# Side-chain swaps in a minibinder for a Holliday junction resolvase

The target is the Holliday junction resolvase of Sphingomonas ginsenosidivorax.

Target sequence: MSGTPIQAGDAGEDLTRRLLDQCDVSWFFVEQDRATKSTRLRALGAKRVDLVVAFQGTSLLLDSKCQHPSKRAPDGSLTFGLERTEIARLEATAKEFGLPLAVIFWDRGVQSATYVIEYLDRLDREVEIAGKPGLAACFERHETCDVMLFD

Starting binder sequence: SEEEERAEIAKRLMLQSFTLQRVFPRPRGFTEDALRALRDAIERFASPDAERSQAEARAYLRSRPDLTPEAAERAADMFSRMNDNALRLM

Co-folded model of the target and the binder:
């Protein structure tokens, strides 16, 4: 009997918080309640990220995803996707706040804590995932990082 | 051996930190060459012996012909911070 899978949203956020703490990165969660989003951000169609993070006096916006990759190469490389509309919404947020924005993808296809992370504007949005025309391939040939988490 | 196991754990924790920390905005002189050199230093010198590891990594990074002195020092400082953090976790 396999272990009980953690809910995708909870697993990604929990893993991200624990990783950030272990890597000595400052963070706080962005409130997601509907009442806490400004009228301007709604009009822009901007998507709130999960976290604001900082390291050595520089900051970035960080969004966390937990999904099954489209493929896994023998070297552990992963391919993940984001909807093109979501990419546009995240870009609007990065532009409005004038901060770099990264996405961290946790691999739901393995039991270990494995992720890839990269800037939104460095994702290969010109590659489409076959059979999913609204979804751009975001990571291909990136190294995986298996995480050792301590209590 | 226990020492070899601890060195491997330190290396994995430092590589894990490297993978995350490299995404943050970087000052002048912290190029792709500096990131590659930093990763190489982690692979070569990560260990629980902080004084030796950090001194050896700094000497190595200073010797890199593809790094400016400023980039070498920033990479060495980052190595030291990652090494200290890894030991704190261990």
């Amino acid at each position: 009997m396999s272990g009980t899978p953690i809910q995708a949203g909870d697993a990604g956020e929990d893993l991200t918080r624990r990783l950030l703490d272990q890597c000595d990165v400052s963070w706080f969660f962005v409130e997601q309640d509907r009442a806490t989003k400004s009228t301007r951000l709604r009009a822009l169609g901007a998507k709130r990220v999960d976290l604001v993070v900082a390291f050595q006096g520089t900051s970035l916006l960080l969004d966390s995803k937990c999904q099954h990759p489209s493929k896994r190469a023998p070297d552990g490389s992963l391919t993940f996707g984001l909807e093109r509309t979501e990419i546009a919404r995240l870009e609007a947020t990065a532009k409005e706040f004038g901060l770099p924005l990264a996405v961290i993808f946790w691999d739901r296809g393995v039991q270990s804590a494995t992720y890839v992370i990269e800037y939104l504007d460095r994702l290969d949005r010109e590659v489409e995932i076959a059979g999913k025309p609204g979804l751009a391939a975001c990571f291909e040939r990136h190294e995986t990082c298996d995480v050792m988490l301590f209590d | 051996s226990e020492e070899e196991e601890r060195a491997e754990i330190a290396k994995r924790l430092m590589l894990q930190s490297f993978t995350l920390q490299r995404v943050f905005p970087r000052p002048r002189g912290f190029t792709e060459d500096a990131l590659r050199a930093l990763r190489d230093a982690i692979e070569r010198f990560a260990s629980p012996d902080a004084e030796r590891s950090q001194a050896e990594a700094r000497a190595y990074l200073r010797s890199r012909p593809d790094l400016t002195p400023e980039a070498a020092e920033r990479a060495a400082d980052m190595f030291s911070r990652m090494n200290d953090n890894a030991l704190r976790l261990m």

All structures and changes in binding described here are computed predictions, not measurements.

1. The first trial is S17F, in the binder's first helix, where serine rests against target C23. The swap is computed to be unfavorable, and no reliable binding pose emerges. A phenyl ring may be too bulky here in the starting arrangement.

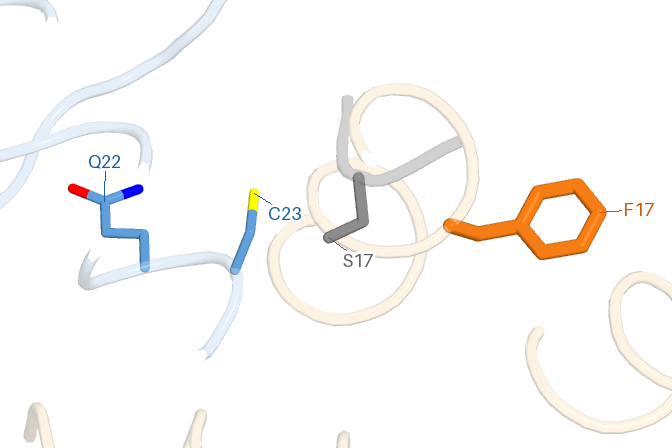
S17F near target Q22 and C23, with the old side chain gray, the new one orange and target residues blue. Only one of the repeated predictions is pictured each time, with dashes for its possible hydrogen bonds; some don't hold up in repeat predictions, and the text doesn't count them.

2. L13E+L20W replaces two binder leucines: L13 touches target F150, and L20 meets target L19, L20 and C23. The pair is computed to be strongly unfavorable, with no dependable pose. Either a charge beside an aromatic ring or crowding by tryptophan could be responsible.

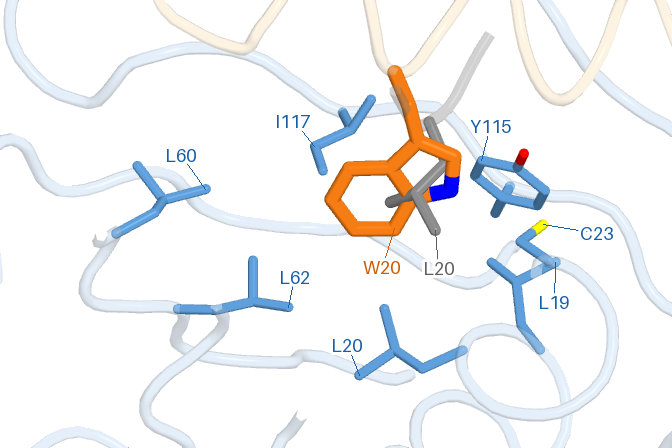
L20W with target L19, L20, C23 and Y115.

3. L20N+F24E alters the same binder L20 along with F24, which lies against target V25, V53, A54, F55 and L60. This is also computed to be strongly unfavorable, and the binder cannot be placed with confidence. Polar groups probably pay to shed water on these nonpolar surfaces and gain little in return.

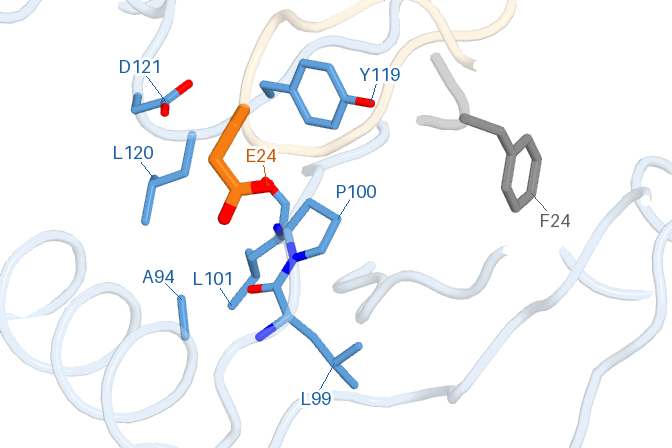
F24E laid onto the earlier design's pose, with target L99, P100 and Y119.

4. R22T shortens a first-helix arginine that only grazes target I117. The computed effect is highly unfavorable, leaving no trustworthy pose. So faint a contact does not explain the loss, though threonine's branched side chain suits a helix less well.

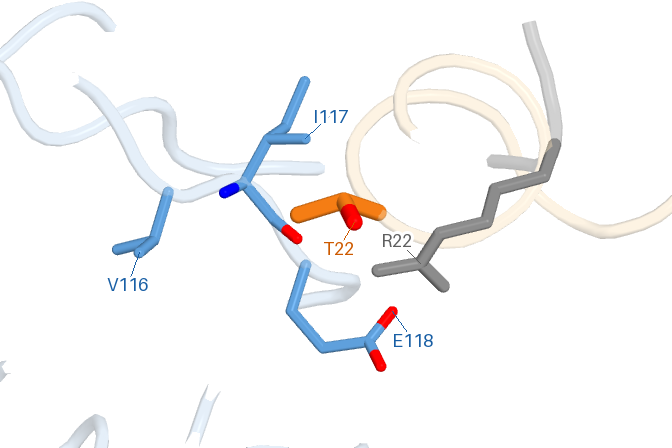
R22T laid onto the earlier design's pose, with target V116, I117 and E118.

5. F24V+N85R shrinks the ring on the target's V53–F55 strand and replaces a fourth-helix asparagine that hydrogen-bonds to the backbone of target Q22. The combination is computed to be favorable and becomes the current lead. Valine keeps only target F55, while arginine lies along target C23 and D24. Binder L20 trades target L19 and L20 for F55 and Y115. Repacking or arginine's proximity to an acid may help, but neither swap can be credited alone.

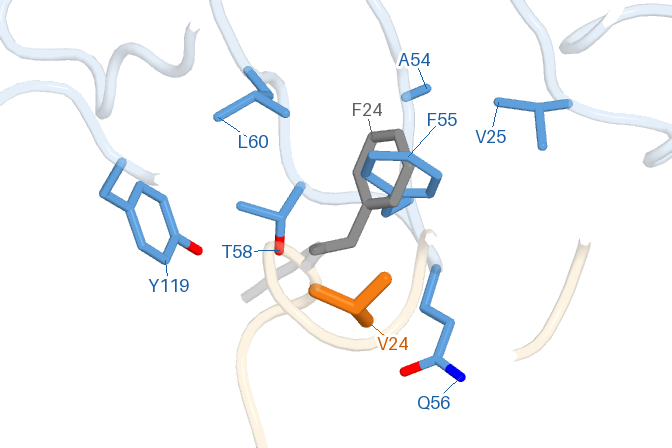
F24V with target V25, A54, F55 and L60.

6. P27R changes a proline at the end of the binder's first helix that has no lasting target contact. The swap is computed to be very unfavorable, and the pose becomes uncertain. Proline's rigid ring may be shaping the backbone here.

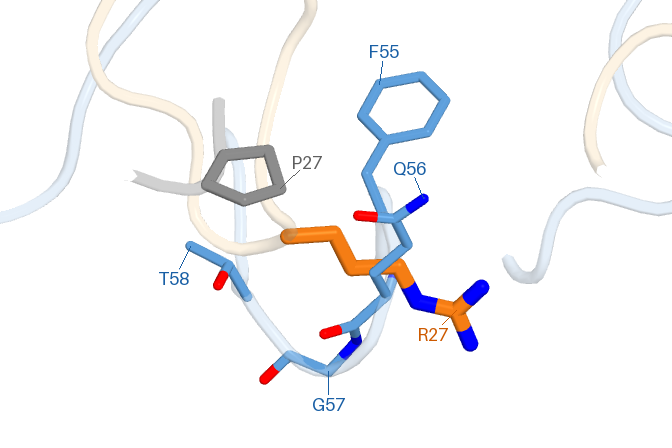
P27R laid onto the earlier design's pose, with target F55, Q56 and T58.

7. S17F+V24F+P27R combines that proline swap with phenylalanines at binder S17, which brushes target C23, and V24, which touches target F55. Together they are computed to be strongly unfavorable, with no credible pose. P27R is a likely culprit, given its effect alone.

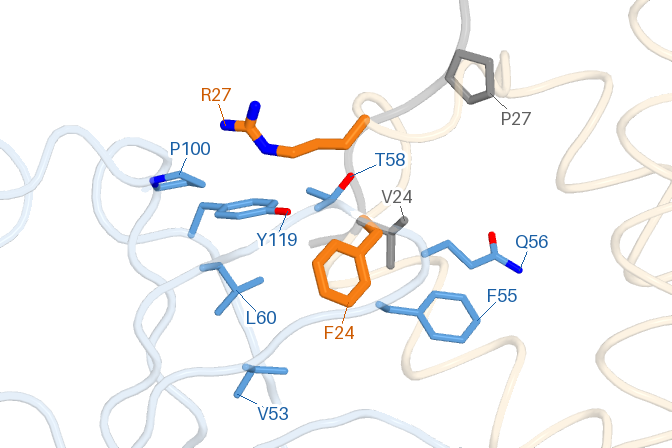
V24F and P27R with target F55, Q56, T58 and L60.

8. S17F+V24F+P25L brings in the same two phenylalanines but replaces binder P25, which touches target T58. This set is computed to be favorable and is carried forward as the current lead. The pose shifts, and F24 spans target A54, F55, T58 and L60, while F17 and L25 make no persistent contact. Binder I9 and R12 leave target M148, and binder L15 gains target L19, Q22 and a backbone hydrogen bond with Y115. Removing the proline may let the helix settle differently, though that swap is not isolated.

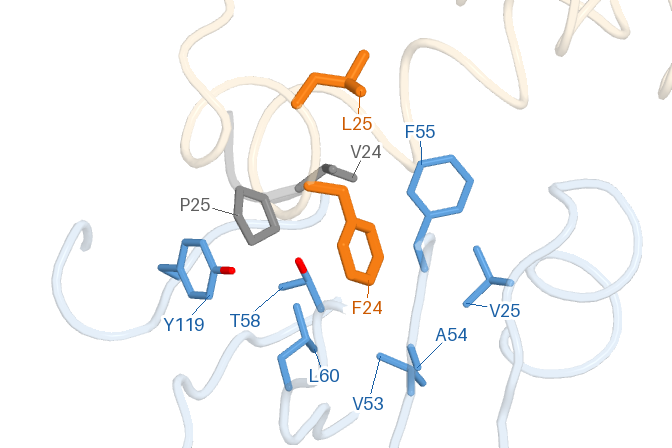
V24F and P25L with target A54, F55, T58 and L60.

9. R28W replaces a binder arginine that hydrogen-bonds to target T58 and the backbone of F55 and Q56. The swap is computed to be about neutral and is not kept. Tryptophan holds on to target Q56 alone. As the pose shifts, binder I9, R12 and L13 reach target M148, perhaps offsetting the lost bonds and L15 contacts.

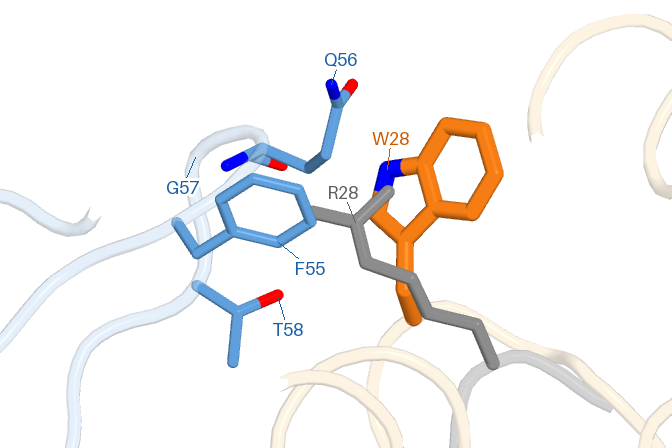
R28W with target F55, Q56 and T58.

10. F18S removes a first-helix ring lying across target H142, E143, T144 and C145. The result is computed to be unfavorable. Serine only skims target Y115, I117 and C145, and is probably too small to cover the same surface.

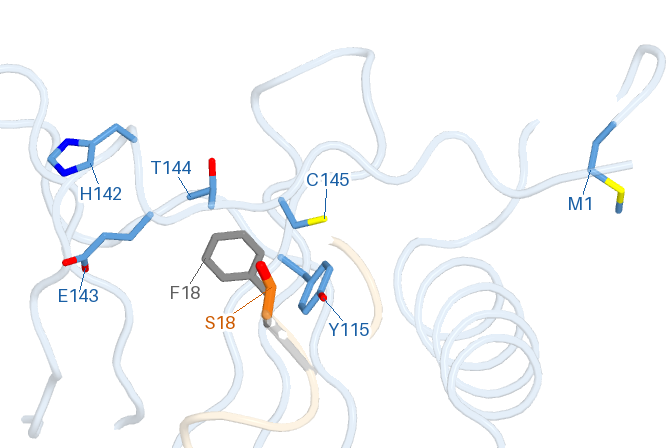
F18S with target Y115 and H142 through C145.

11. T19M+V23W enlarges two binder residues. T19 touches target C23 and hydrogen-bonds to Y115, while V23 contacts target L60, I117, E118 and Y119, with a backbone hydrogen bond to the last. The computed outcome is essentially neutral, so the current lead stands. In a shifted pose, methionine reaches target E143 and C145, and tryptophan keeps I117 through Y119. New packing may balance the loss of both hydrogen bonds.

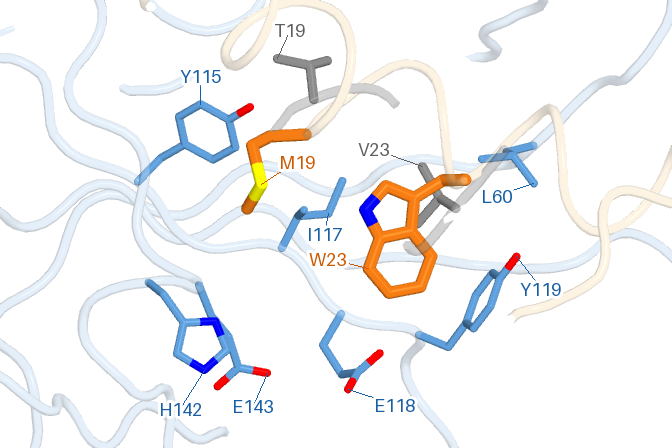
V23W and T19M with target Y115, I117, Y119 and E143.

12. Q16E+R22M+R26E changes three charges on the binder. Q16 touches target C23, and R26 sits near the like-charged target R122. Binder R22 now contacts target F139 and forms salt bridges with E118 and E143. The trio is computed to be unfavorable. The pose moves, E16 hydrogen-bonds to target Q22, Y115 and M148, and E26 pairs with target R122, but M22 merely brushes target Y119. Losing the arginine's salt bridges plausibly outweighs those gains.

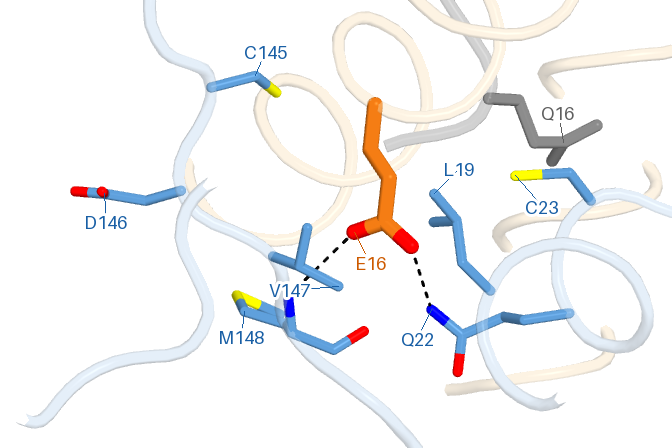
Q16E with target L19, Q22, V147 and M148.

13. M78I swaps a fourth-helix methionine that leans on target F55. It is computed to be strongly unfavorable. Isoleucine makes no stable target contact, and binder F18 and R85 lose contacts with target H142 and D21, respectively. Methionine's long, flexible chain apparently reaches where a branched one cannot.

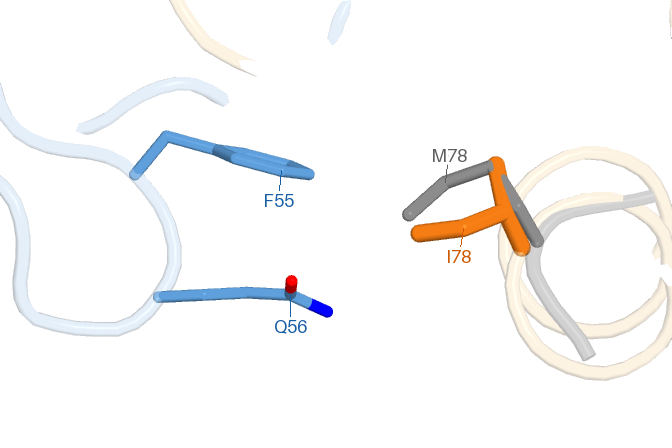
M78I with target F55 and Q56.

14. F24I replaces the binder ring that covers target A54, F55, T58 and L60. A large unfavorable change is computed. Isoleucine retains only target F55 and T58, and the pose shifts, costing binder L15 its contacts. Although valine was tolerated alongside N85R in trial 5, the present arrangement seems to depend on the ring's reach.

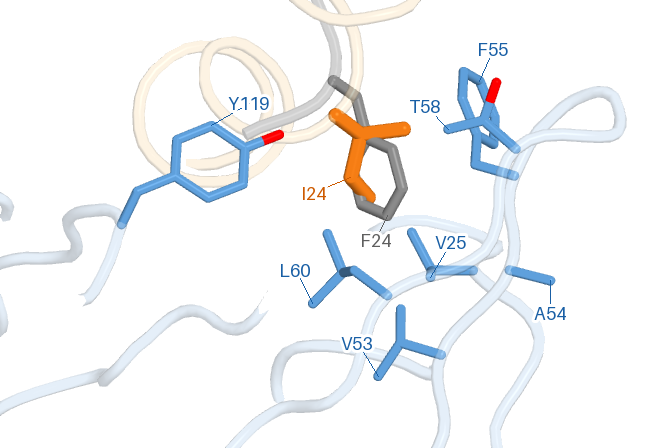
F24I with target A54, F55, T58 and L60.

15. R22S+F24W+L89Y removes the binder's salt-bridging arginine, enlarges that same ring and replaces L89, which touches target Q22. The combination is computed to be unfavorable. Tryptophan adds target V25, V53 and a hydrogen bond to the T58 backbone, and tyrosine bonds to the Q22 backbone and reaches target F150. Serine, however, holds nothing, and the pose shifts. The missing salt bridges may again be the cost, so tryptophan cannot be judged separately.

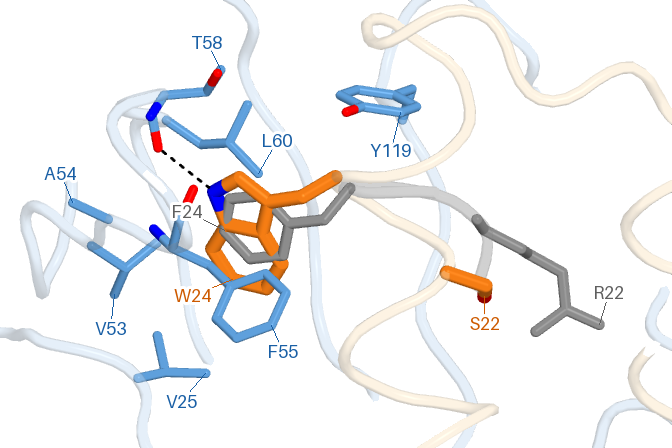
F24W and R22S with target V25, V53, F55 and Y119.

16. F24Y adds a hydroxyl to the binder ring beside target F55 and L60. This is computed to be unfavorable. Tyrosine keeps only F55, the pose moves, and binder R28 loses contacts with target F55 and Q56. The hydroxyl probably fits poorly in this largely nonpolar site.

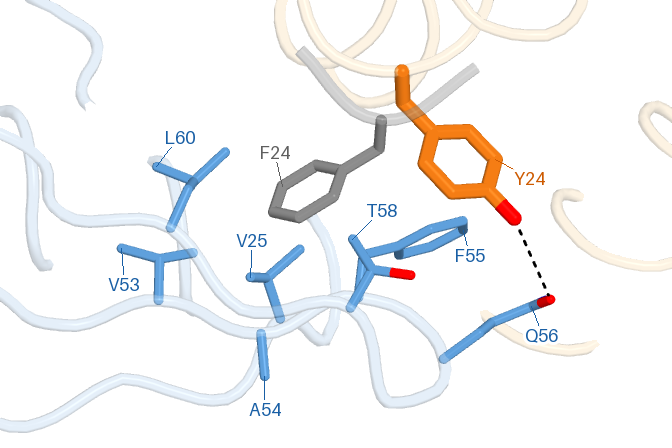
F24Y with target V53, F55, T58 and L60.

17. K11R+L15F changes binder K11, which has no regular target contact, and L15, which meets target L19, Q22, C23 and V147 and bonds through its backbone to Y115. The pair is computed to be unfavorable. Arginine stays clear of the target, while phenylalanine keeps only L19 and Q22. The rigid ring likely fits less well than leucine.

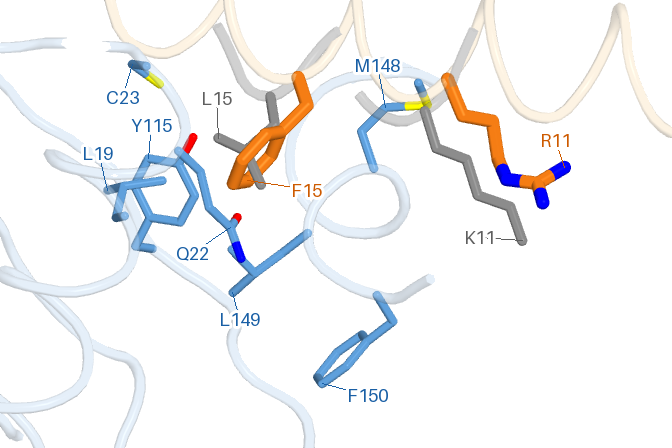
L15F and K11R with target L19, Q22, C23 and Y115.

18. R85N restores the binder's original asparagine in place of an arginine that forms a salt bridge with target D24 and hydrogen-bonds to the backbone of D21. The swap is computed to be favorable and gives a new current lead. Asparagine still touches D24 and bonds to the backbone of target Q22. Binder R81 and R88 pair with D24 in this design, so another positive charge there may be unnecessary.

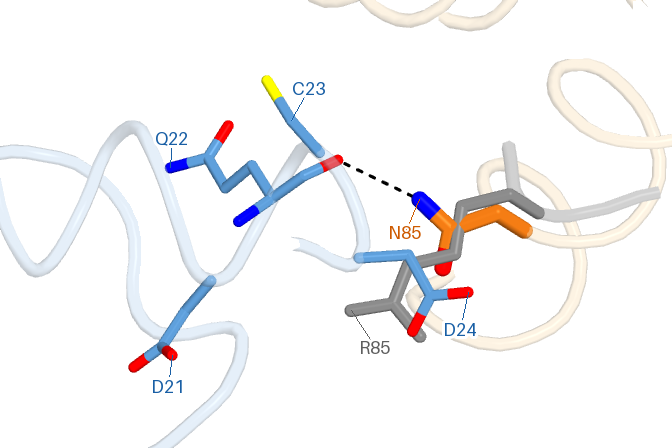
R85N with target D21, Q22, C23 and D24.

The design from trial 18 is the best overall, with a confidently modelled interface and predicted binding far more favorable than at the start. Its net swaps are S17F+P25L. Neither residue steadily touches the target, so their joint benefit is probably indirect, through how the first helix sits.

Final binder sequence: SEEEERAEIAKRLMLQFFTLQRVFLRPRGFTEDALRALRDAIERFASPDAERSQAEARAYLRSRPDLTPEAAERAADMFSRMNDNALRLM

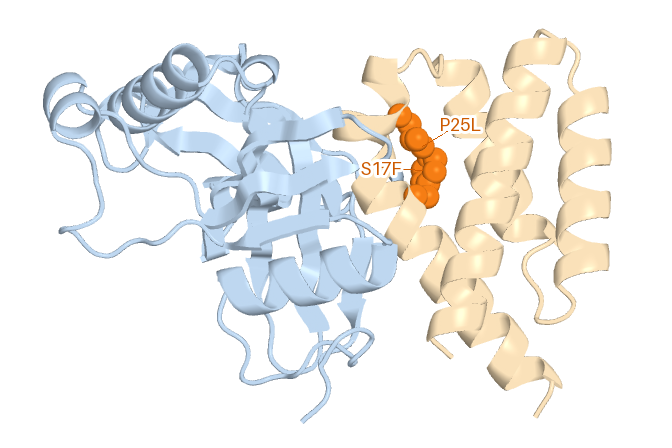
The final complex, with the target pale blue, the binder pale orange and side chains that differ from the start as orange spheres.

For this target, the predictions favor nonpolar packing bordered by salt bridges. In the final pose, they favor phenylalanine at binder position 24 against target A54, F55, T58 and L60, with methionine at 78 also reaching F55. Along the binder's first helix, they favor leucine at 15 by target L19 and V147, a large ring at 18 over target E143 and C145, and arginine at 22 between target E118 and E143. Near target D24, they prefer asparagine at 85, flanked by arginines at 81 and 88. Binder positions 19, 23 and 28 appear more tolerant.

The predictions disfavor isoleucine or tyrosine at 24 in this pose, isoleucine at 78, serine at 18 and arginine in place of proline 27. Every design that gives up arginine 22 or leucine 20 also fares worse, though mostly with other swaps present.